# Nanobody recognition of an XRE family transcriptional regulator

The target is an XRE family transcriptional regulator from Actinomycetota, or possibly one domain of it.

Target sequence: MPTRPSQNDPERVSAWAAHRRTVGDNIRRLRISCGLTQEALALQSGVTRNVLLAVEHGRRGLLYERLFDIADALGVPASRLLDSHNESGEGLRTADSGDSAQPL

Starting nanobody, numbered sequentially along the chain: QWQLVESGGGLVQAGGSLRLSCTASGFTERFITEGWYRQTAGNEREWVAFIALDGLTLYADSVKGRFTISRDNAKNTVYLQMNSLKPEDTAVYYCATKVLGGGVIRRYWGQGTPVTVSS

This is the structural model for those sequences.
């Protein structure tokens, strides 16, 4: 009989971690580009600051409804939060953000 | 009283160019980001371009390489330079600005400027 894929499958768990890092990095980069604190983005999108912090660090996922709320607060389509390429941060990445202000 | 005023729309032949402007005045909040959207009859408003406070730009795939968003902070004006226009670019174009005041993000829309691209 067919079975559900296991949540303990190492390849599956590794893929989930990579997806969380991609989404978290995209949210953090766009938030900083917008000049927003985590508190301001959290308030507008309806998540707590602690949830947003964990999401930005790739430590937890989001319901997809919350992804749309965050994207709307940032002023981008939600698809831009899912991009696995650095194209969504093209200008920021090429400017070498190593000496930019730290996360607010 | 705040205002967002779009200008620069009109009729142009395919392959032509237009530059849209969006000038903001009367806002008491801090500007965060600016964007351009467009809408055809019977359809939802479609995102076109975005410029962040630090100058990062993003474009919809359909306009990438043809449209350029830019900002003149001294004039509180955002531009959309539209090159190599196609009939499919025909729409009413809206600017949008996001502002931060009292810890709250708000979005404001302009009234729109029509663009018609004839074949």
């Amino acid at each position: 009989m067919p079975t559900r894929p296991s949540q303990n499958d190492p390849e599956r768990v590794s893929a989930w971690a990579a997806h969380r890092r991609t989404v978290g990095d995209n949210i953090r980069r766009l938030r900083i580009s917008c000049g927003l604190t985590q508190e301001a983005l959290a308030l507008q999108s309806g998540v707590t600051r602690n949830v947003l912090l964990a999401v930005e660090h790739g430590r937890r996922g989001l319901l997809y409804e919350r992804l749309f709320d965050i994207a709307d607060a940032l002023g981008v389509p939600a698809s831009r939060l899912l991009d696995s390429h650095n194209e969504s941060g093209e200008g920021l990445r090429t400017a070498d953000s190593g000496d930019s202000a730290q996360p607010l | 009283q705040w205002q967002l005023v779009e200008s620069g729309g009109g009729l142009v032949q395919a392959g032509g160019s237009l530059r849209l402007s969006c000038t903001a005045s009367g806002f008491t909040e801090r500007f965060i980001t600016e964007g351009w959207y467009r809408q055809t009859a019977g359809n939802e408003r479609e995102w076109v371009a975005f410029i962040a406070l630090d100058g990062l730009t993003l474009y919809a795939d359909s306009v990438k390489g043809r449209f350029t968003i830019s900002r003149d902070n001294a004039k509180n004006t955002v531009y959309l330079q539209m090159n190599s226009l196609k009939p499919e670019d025909t729409a009413v174009y809206y600017c949008a600005t996001k502002v931060l005041g009292g810890g709250v993000i708000r979005r404001y829309w302009g009234q729109g400027t029509p663009v018609t691209v004839s074949s």

The structures and binding effects described here are inferred by computation, and none has been observed experimentally.

## CDR2 and target S33

Round 1 makes the change D54Q in the binder's CDR2, and here it is predicted to lower binding. Binder D54 rests against target S33 and holds it by both a backbone-to-backbone hydrogen bond and a side-chain one. Glutamine keeps the packing and the backbone link but loses the side-chain bond, perhaps because its extra methylene carries the polar group too far. Binder F50 also parts from target C34, and binder L56 from target G91. The starting design remains the incumbent, the best design so far and the base for the next change.

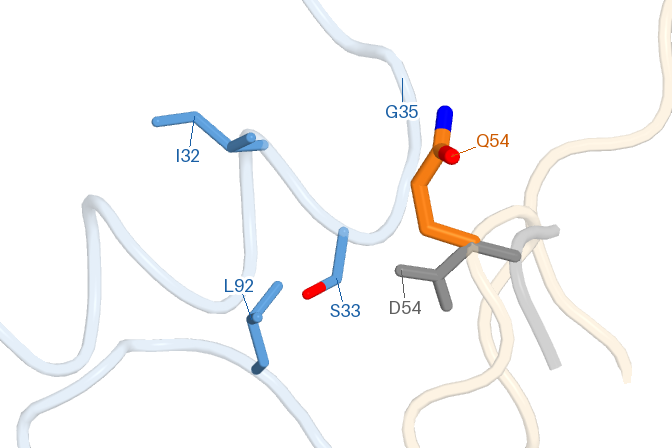
D54Q beside target I32, S33, G35 and L92, with the old side chain in gray, the new one in orange and the target's residues in blue. The close-ups each come from a single predicted structure, whose polar contacts are dashed; the text counts only contacts that most of the models share.

Round 2 tries L53T. Versus the incumbent, this variant is expected to bind about equally well. Both side chains lie against target C34, and both residues pair their backbone with that of target S33. Threonine adds a hydrogen bond to the backbone of C34, but the gain may be offset by its smaller nonpolar surface or the cost of stripping water from its hydroxyl. L53 stays.

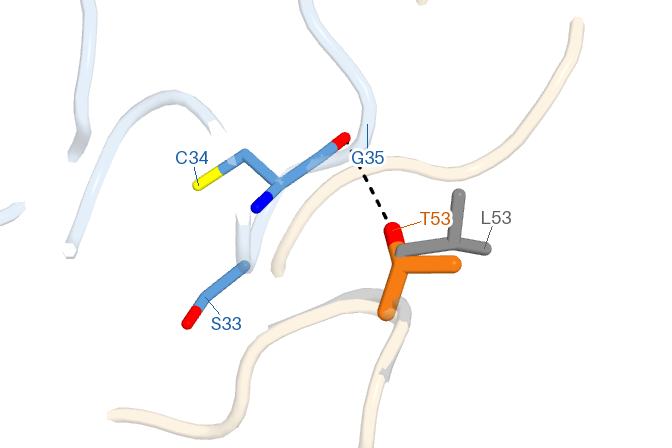
L53T next to target S33, C34 and G35.

## CDR1 and CDR3 at target L36 and D72

Round 3 brings I32L+K98N, and in their presence predicted binding appears enhanced. In CDR1, binder I32 touches target C34 and L36, whereas leucine touches only L36. In CDR3, binder K98 donates a hydrogen bond to the backbone of target D72 and lies along A73, L74 and G75, a stretch that the shorter asparagine merely grazes. Binder R30 also loses its bond to the backbone of target G35, and binder F50 its contact with target L30. These losses do not explain the improvement, and neither change can be credited separately. The pair is carried forward as the new incumbent.

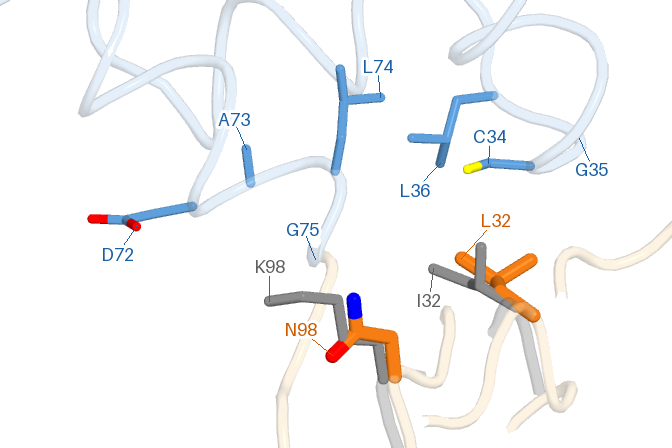
I32L+K98N with target C34 to L36 and D72 to G75.

## Around target S33 and C34

Round 4 places L56N on the binder: modelled binding is sharply down against the incumbent. Binder L56 packs against target S33 and G91, while asparagine only brushes S33 and R93. The two side chains have a similar branched shape, so the likely cause is the exchange of a nonpolar tip for an amide that prefers water or a hydrogen-bond partner. L56 is retained.

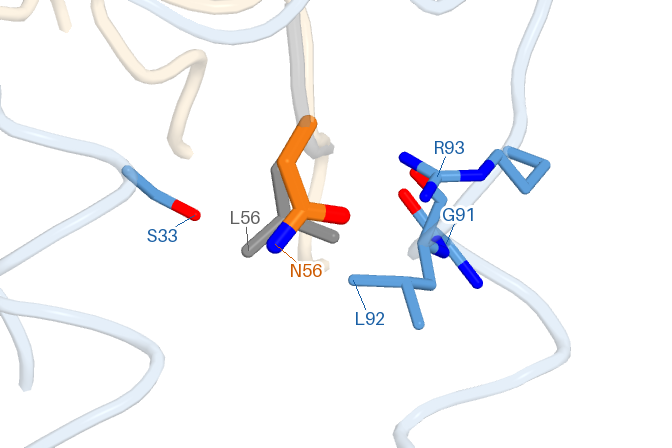
L56N near target S33, G91, L92 and R93, with the old binder laid onto the new pose.

In round 5, the T33R+D54N variant's computed affinity sinks far below the incumbent's. Beforehand, binder T33 sits against target C34, and binder D54 is hydrogen-bonded to target S33. The variant cannot be placed reliably on the target, so its contacts are unknown. Arginine may be too bulky for the space threonine occupies, and asparagine removes the charge at position 54, but the two effects cannot be separated. Neither change is kept.

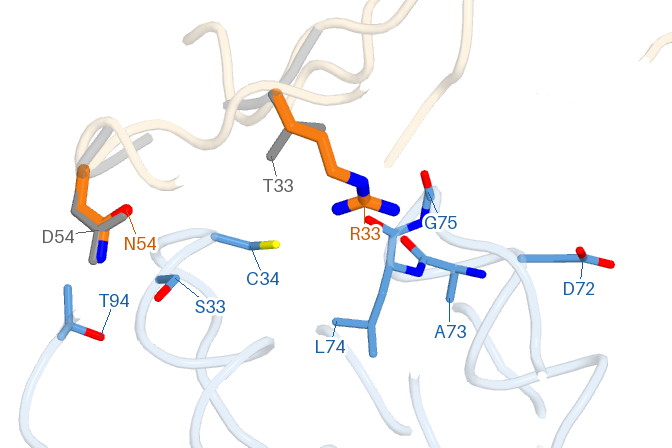
T33R+D54N laid onto the earlier design's pose, near target S33, C34 and D72 to G75.

## CDR1, CDR3 and the stretch from target D72 to V76

Round 6 tests F31Y+R107T, and in silico the variant's affinity declines relative to the incumbent. Binder F31 has no lasting contact with the target, and binder R107 only skims target D72 and G75. The variant adopts a different pose, in which Y31 makes a backbone hydrogen bond to target R21 and leans on target L104, while T107 finds no steady partner. Because these new contacts belong to another arrangement, they cannot be read as additions to the old interface. The incumbent stands.

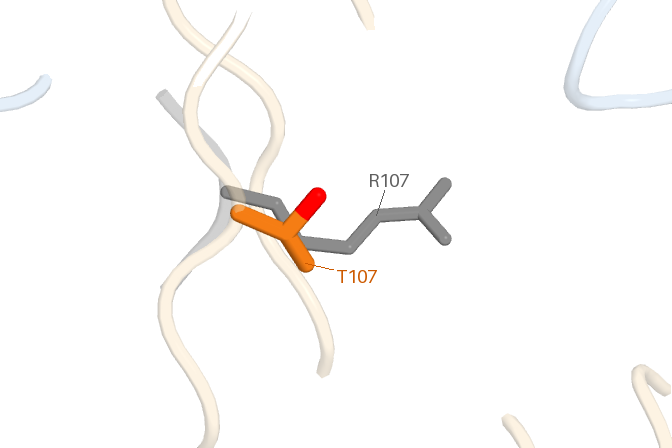
R107T with the old binder laid onto the new pose and no target residue close enough to be drawn.

Round 7 combines N98V+R107E, which here is predicted to lower binding greatly. Both original residues make light contact, binder N98 with target A73 to G75 and binder R107 with target D72 and G75. No dependable pose emerges for the variant. Glutamate could be repelled by the acidic D72, and valine has no polar side chain to offer the target's backbone, though either explanation is an inference. The pair is dropped.

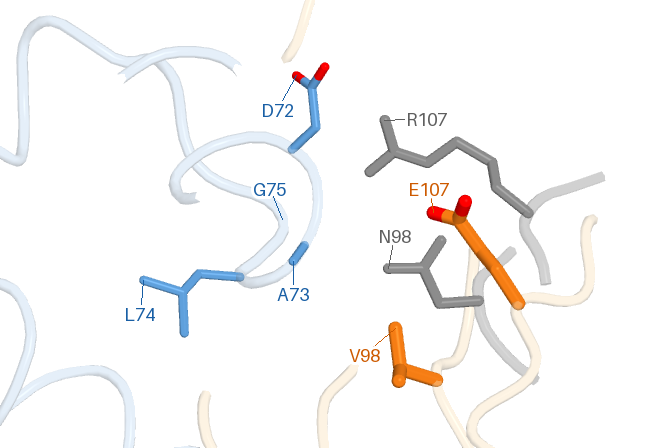
N98V+R107E alongside target D72, A73, L74 and G75.

Round 8 tries T33R+F50T. Versus the incumbent, it is expected to bind far worse. Binder T33 contacts target C34, and the ring of binder F50 covers target G75 and V76. With both replaced, the binding geometry is uncertain. Glycine leaves its backbone open to a flat aromatic ring, a surface that threonine would struggle to cover. However, T33R is also present in round 5, so it could account for much of the loss. The incumbent is unchanged.

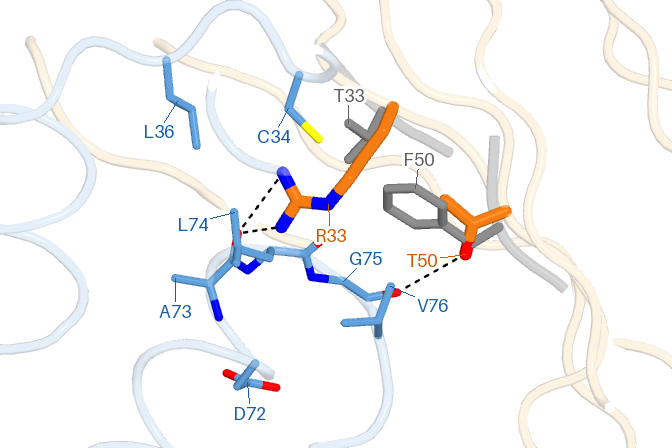
T33R+F50T among target C34, L36 and D72 to V76.

## CDR2 and CDR1 along target L30 to C34

Round 9 introduces D54Q+L56V, and in their presence modelled binding appears greatly diminished. Binder D54 and L56 both press on target S33, with L56 also reaching G91, and the variant yields no trustworthy complex. D54Q is already unfavorable alone in round 1, and the shorter valine may weaken the hold on S33 further. That comparison is only suggestive, since the incumbent differs between the two rounds. Both changes are set aside.

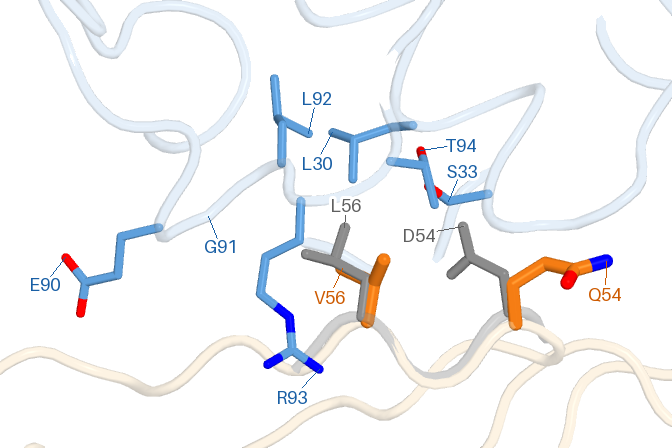
D54Q+L56V laid onto the earlier design's pose, with target L30, S33 and E90 to T94.

Round 10 puts A52Q on the binder: predicted binding is steeply down against the incumbent. Binder A52, whose side chain is just a methyl group, sits directly against target S33. With glutamine there, the nanobody has no well-defined placement. The position probably has little spare room, so a longer side chain would push CDR2 away from the helix to which its neighbors are hydrogen-bonded. A52 stays.

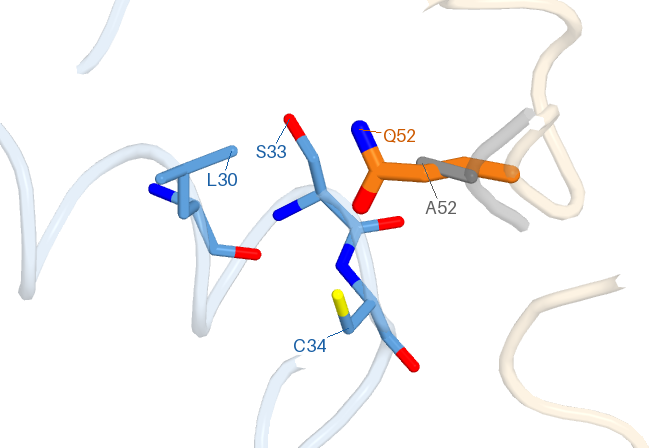
A52Q laid onto the earlier design's pose, facing target L30, S33 and C34.

In round 11, the L53R variant's affinity is predicted to rise above the incumbent's. Arginine preserves what leucine does, bonding through its backbone to target S33 and lying against C34, for which its aliphatic stem is well suited. The differences appear elsewhere. Binder R30 regains its hydrogen bond to the backbone of target G35, binder F50 returns to target L30, and binder N98 bonds to the backbone of target D72. This suggests better seating of the whole nanobody, although no new contact of the arginine shows why. L53R joins I32L+K98N in the incumbent.

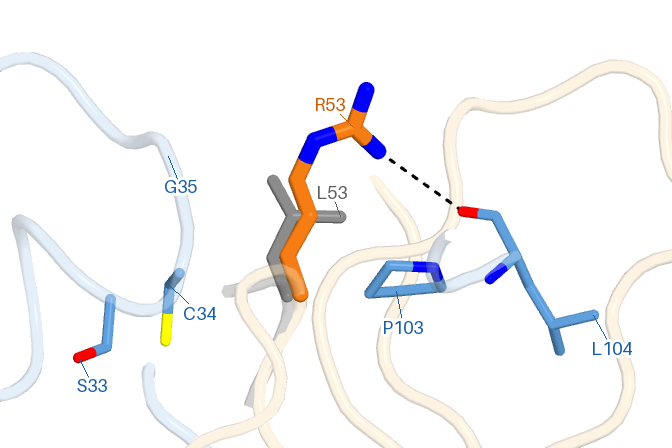
L53R near target S33, C34, G35, P103 and L104, with the old binder laid onto the new pose.

Round 12 tests T33L+L56T, and in silico affinity falls far below that of the incumbent. The changes affect binder T33, which meets target C34, and binder L56, which meets target S33 and G91. The resulting complex is too uncertain to read. Leucine may crowd position 33, while threonine may be too short and polar at 56, in keeping with the result for asparagine there. Neither is carried forward.

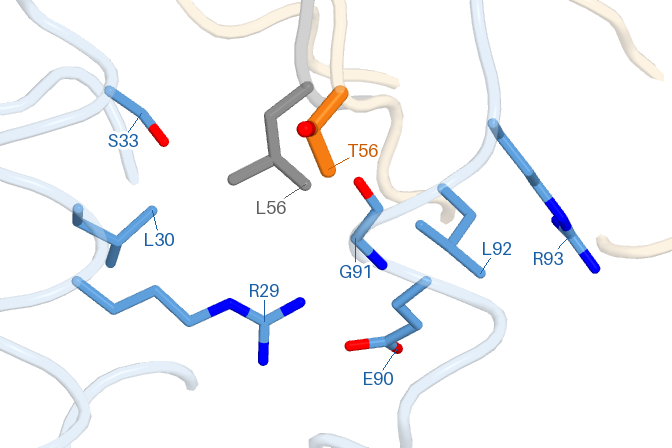
L56T laid onto the earlier design's pose, near target R29, L30, S33 and E90 to R93.

Round 13 makes A52Y+T57H, which here lowers computed binding by a wide margin. In the incumbent, binder A52 abuts target S33, and binder T57 has only a glancing contact with target E90. The variant settles into no convincing pose. A tyrosine ring would plausibly overfill a site that already appears too tight for glutamine, though a contribution from histidine cannot be excluded. The incumbent holds.

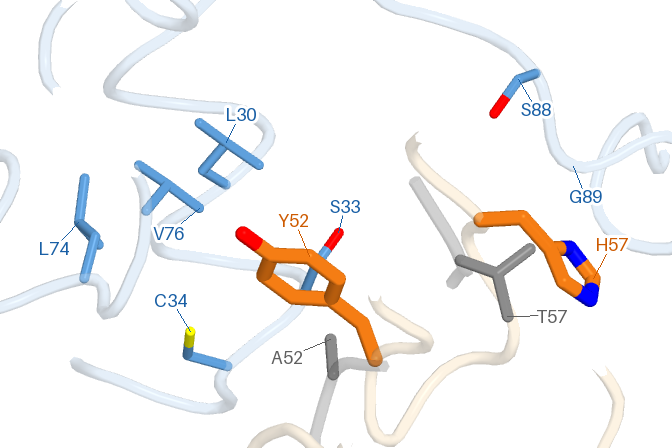
A52Y+T57H with target L30, S33, C34, L74, V76, S88 and G89.

Round 14 tries F31I+D54S. Versus the incumbent, the variant is predicted to bind much more weakly. Binder position 31 makes no steady contact as either phenylalanine or isoleucine. Serine at 54 keeps the backbone link and the packing with target S33 but loses the side-chain hydrogen bond, just as glutamine does. The shared loss points to aspartate's reach and carboxylate as important, although F31I might also disturb the shape of CDR1. Both changes are discarded.

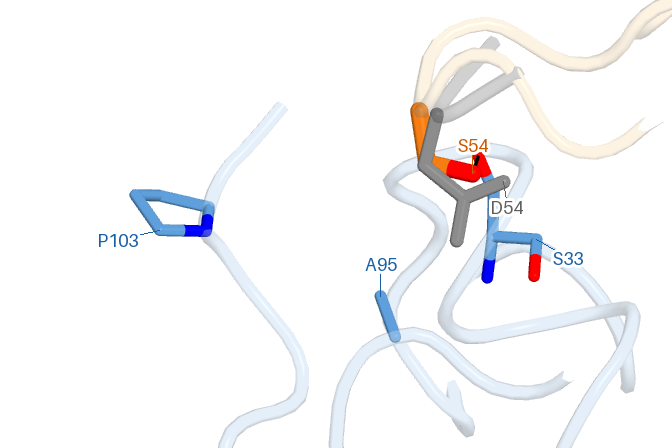
D54S beside target S33, A95 and P103.

## CDR1 between target C34 and L74

Round 15 brings T33S+V99T, and in their presence modelled binding appears enhanced. Binder T33 packs against target C34, whereas the new serine hydrogen-bonds to the backbone of target L74. Losing the methyl group may free the hydroxyl to turn toward that partner. Binder position 99, in CDR3, has no persistent target contact before or after. The visible difference is therefore at position 33, but an indirect effect of V99T remains possible. Both enter the incumbent.

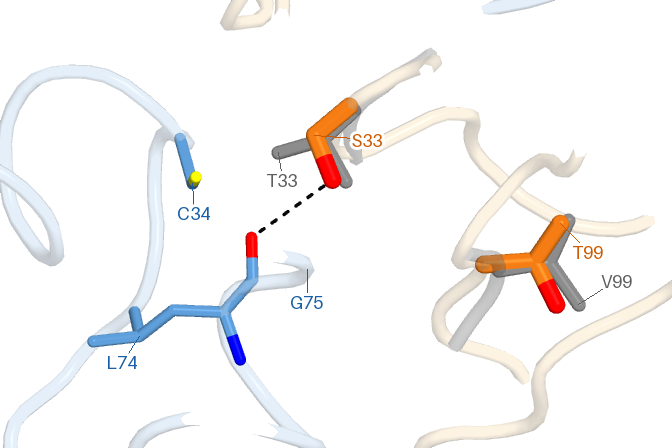
T33S+V99T near target C34, L74 and G75.

## The CDR2 turn

Round 16 places R53A+G55Y on the binder: predicted binding is far down against the incumbent. Binder R53 engages target S33 and C34, and binder G55 just reaches target R93. The variant docks differently, with A53 grazing target G58 and Y55 resting on target R59. Alanine removes most of the side chain that meets C34, and tyrosine may resist a turn conformation that glycine adopts easily. Either could unseat the loop, and neither is kept.

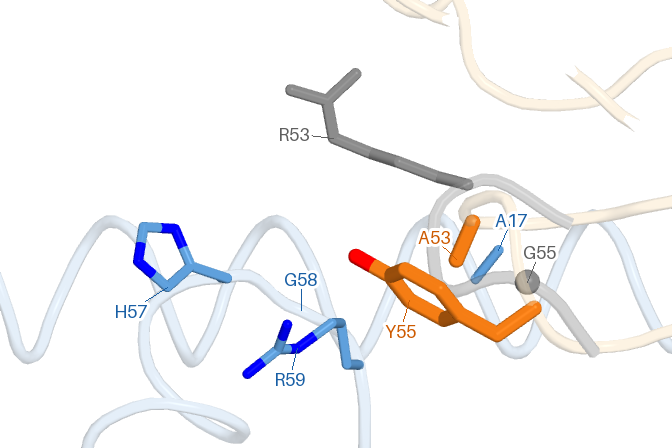
R53A+G55Y near target A17, H57, G58 and R59, with the old binder laid onto the new pose.

## The whole interface

The best design of the series carries I32L+T33S+L53R+K98N+V99T. It is predicted to bind far better than the starting nanobody, and its interface is modelled with confidence.

Final sequence: QWQLVESGGGLVQAGGSLRLSCTASGFTERFLSEGWYRQTAGNEREWVAFIARDGLTLYADSVKGRFTISRDNAKNTVYLQMNSLKPEDTAVYYCATNTLGGGVIRRYWGQGTPVTVSS

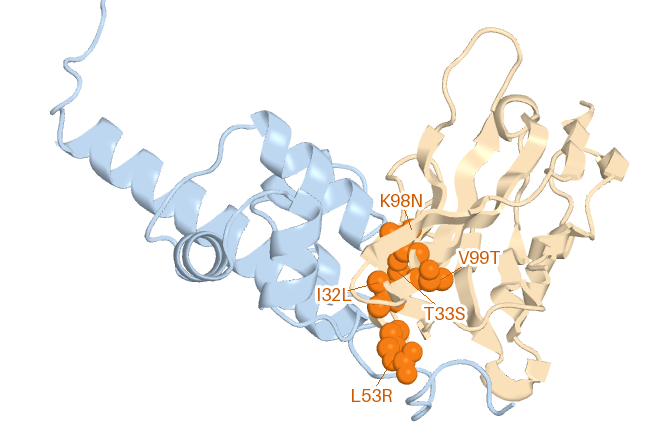
The whole final complex, with the target in pale blue, the binder in pale orange and the side chains that differ from the start as orange spheres.

The predictions favor a close fit of CDR2 around target S33 and C34. On the binder, that means a small alanine at 52, aspartate at 54 for its side-chain hydrogen bond, and nonpolar leucine at 56. Position 53 bonds through its backbone and accepts leucine or threonine, but does best with arginine. In CDR1, the favored design sets leucine 32 against target L36 and points a small hydroxyl at 33 toward target L74, though each is tested only with a partner change.

The target's backbone offers further polar anchors, with binder N98 bonding to D72 and A73, binder R107 to D72, and binder R30 to G35. Nonpolar cover comes from binder F50 on target L30, G75 and V76, and from binder I105 on target L36, Q44 and A73. Target R80 meets the ring of binder W47, the backbone of Y59 and the opposite charge of D61, with the like charge of binder K64 nearby. No round varies that group, R30 or I105.

The clearest things to avoid, according to the predictions, are bulk at binder position 52, loss of the side-chain bond at 54 and a polar replacement at 56. Paired changes also argue, less directly, against large residues at 33 and 55, removing the ring at 50, and giving up the arginine at 107.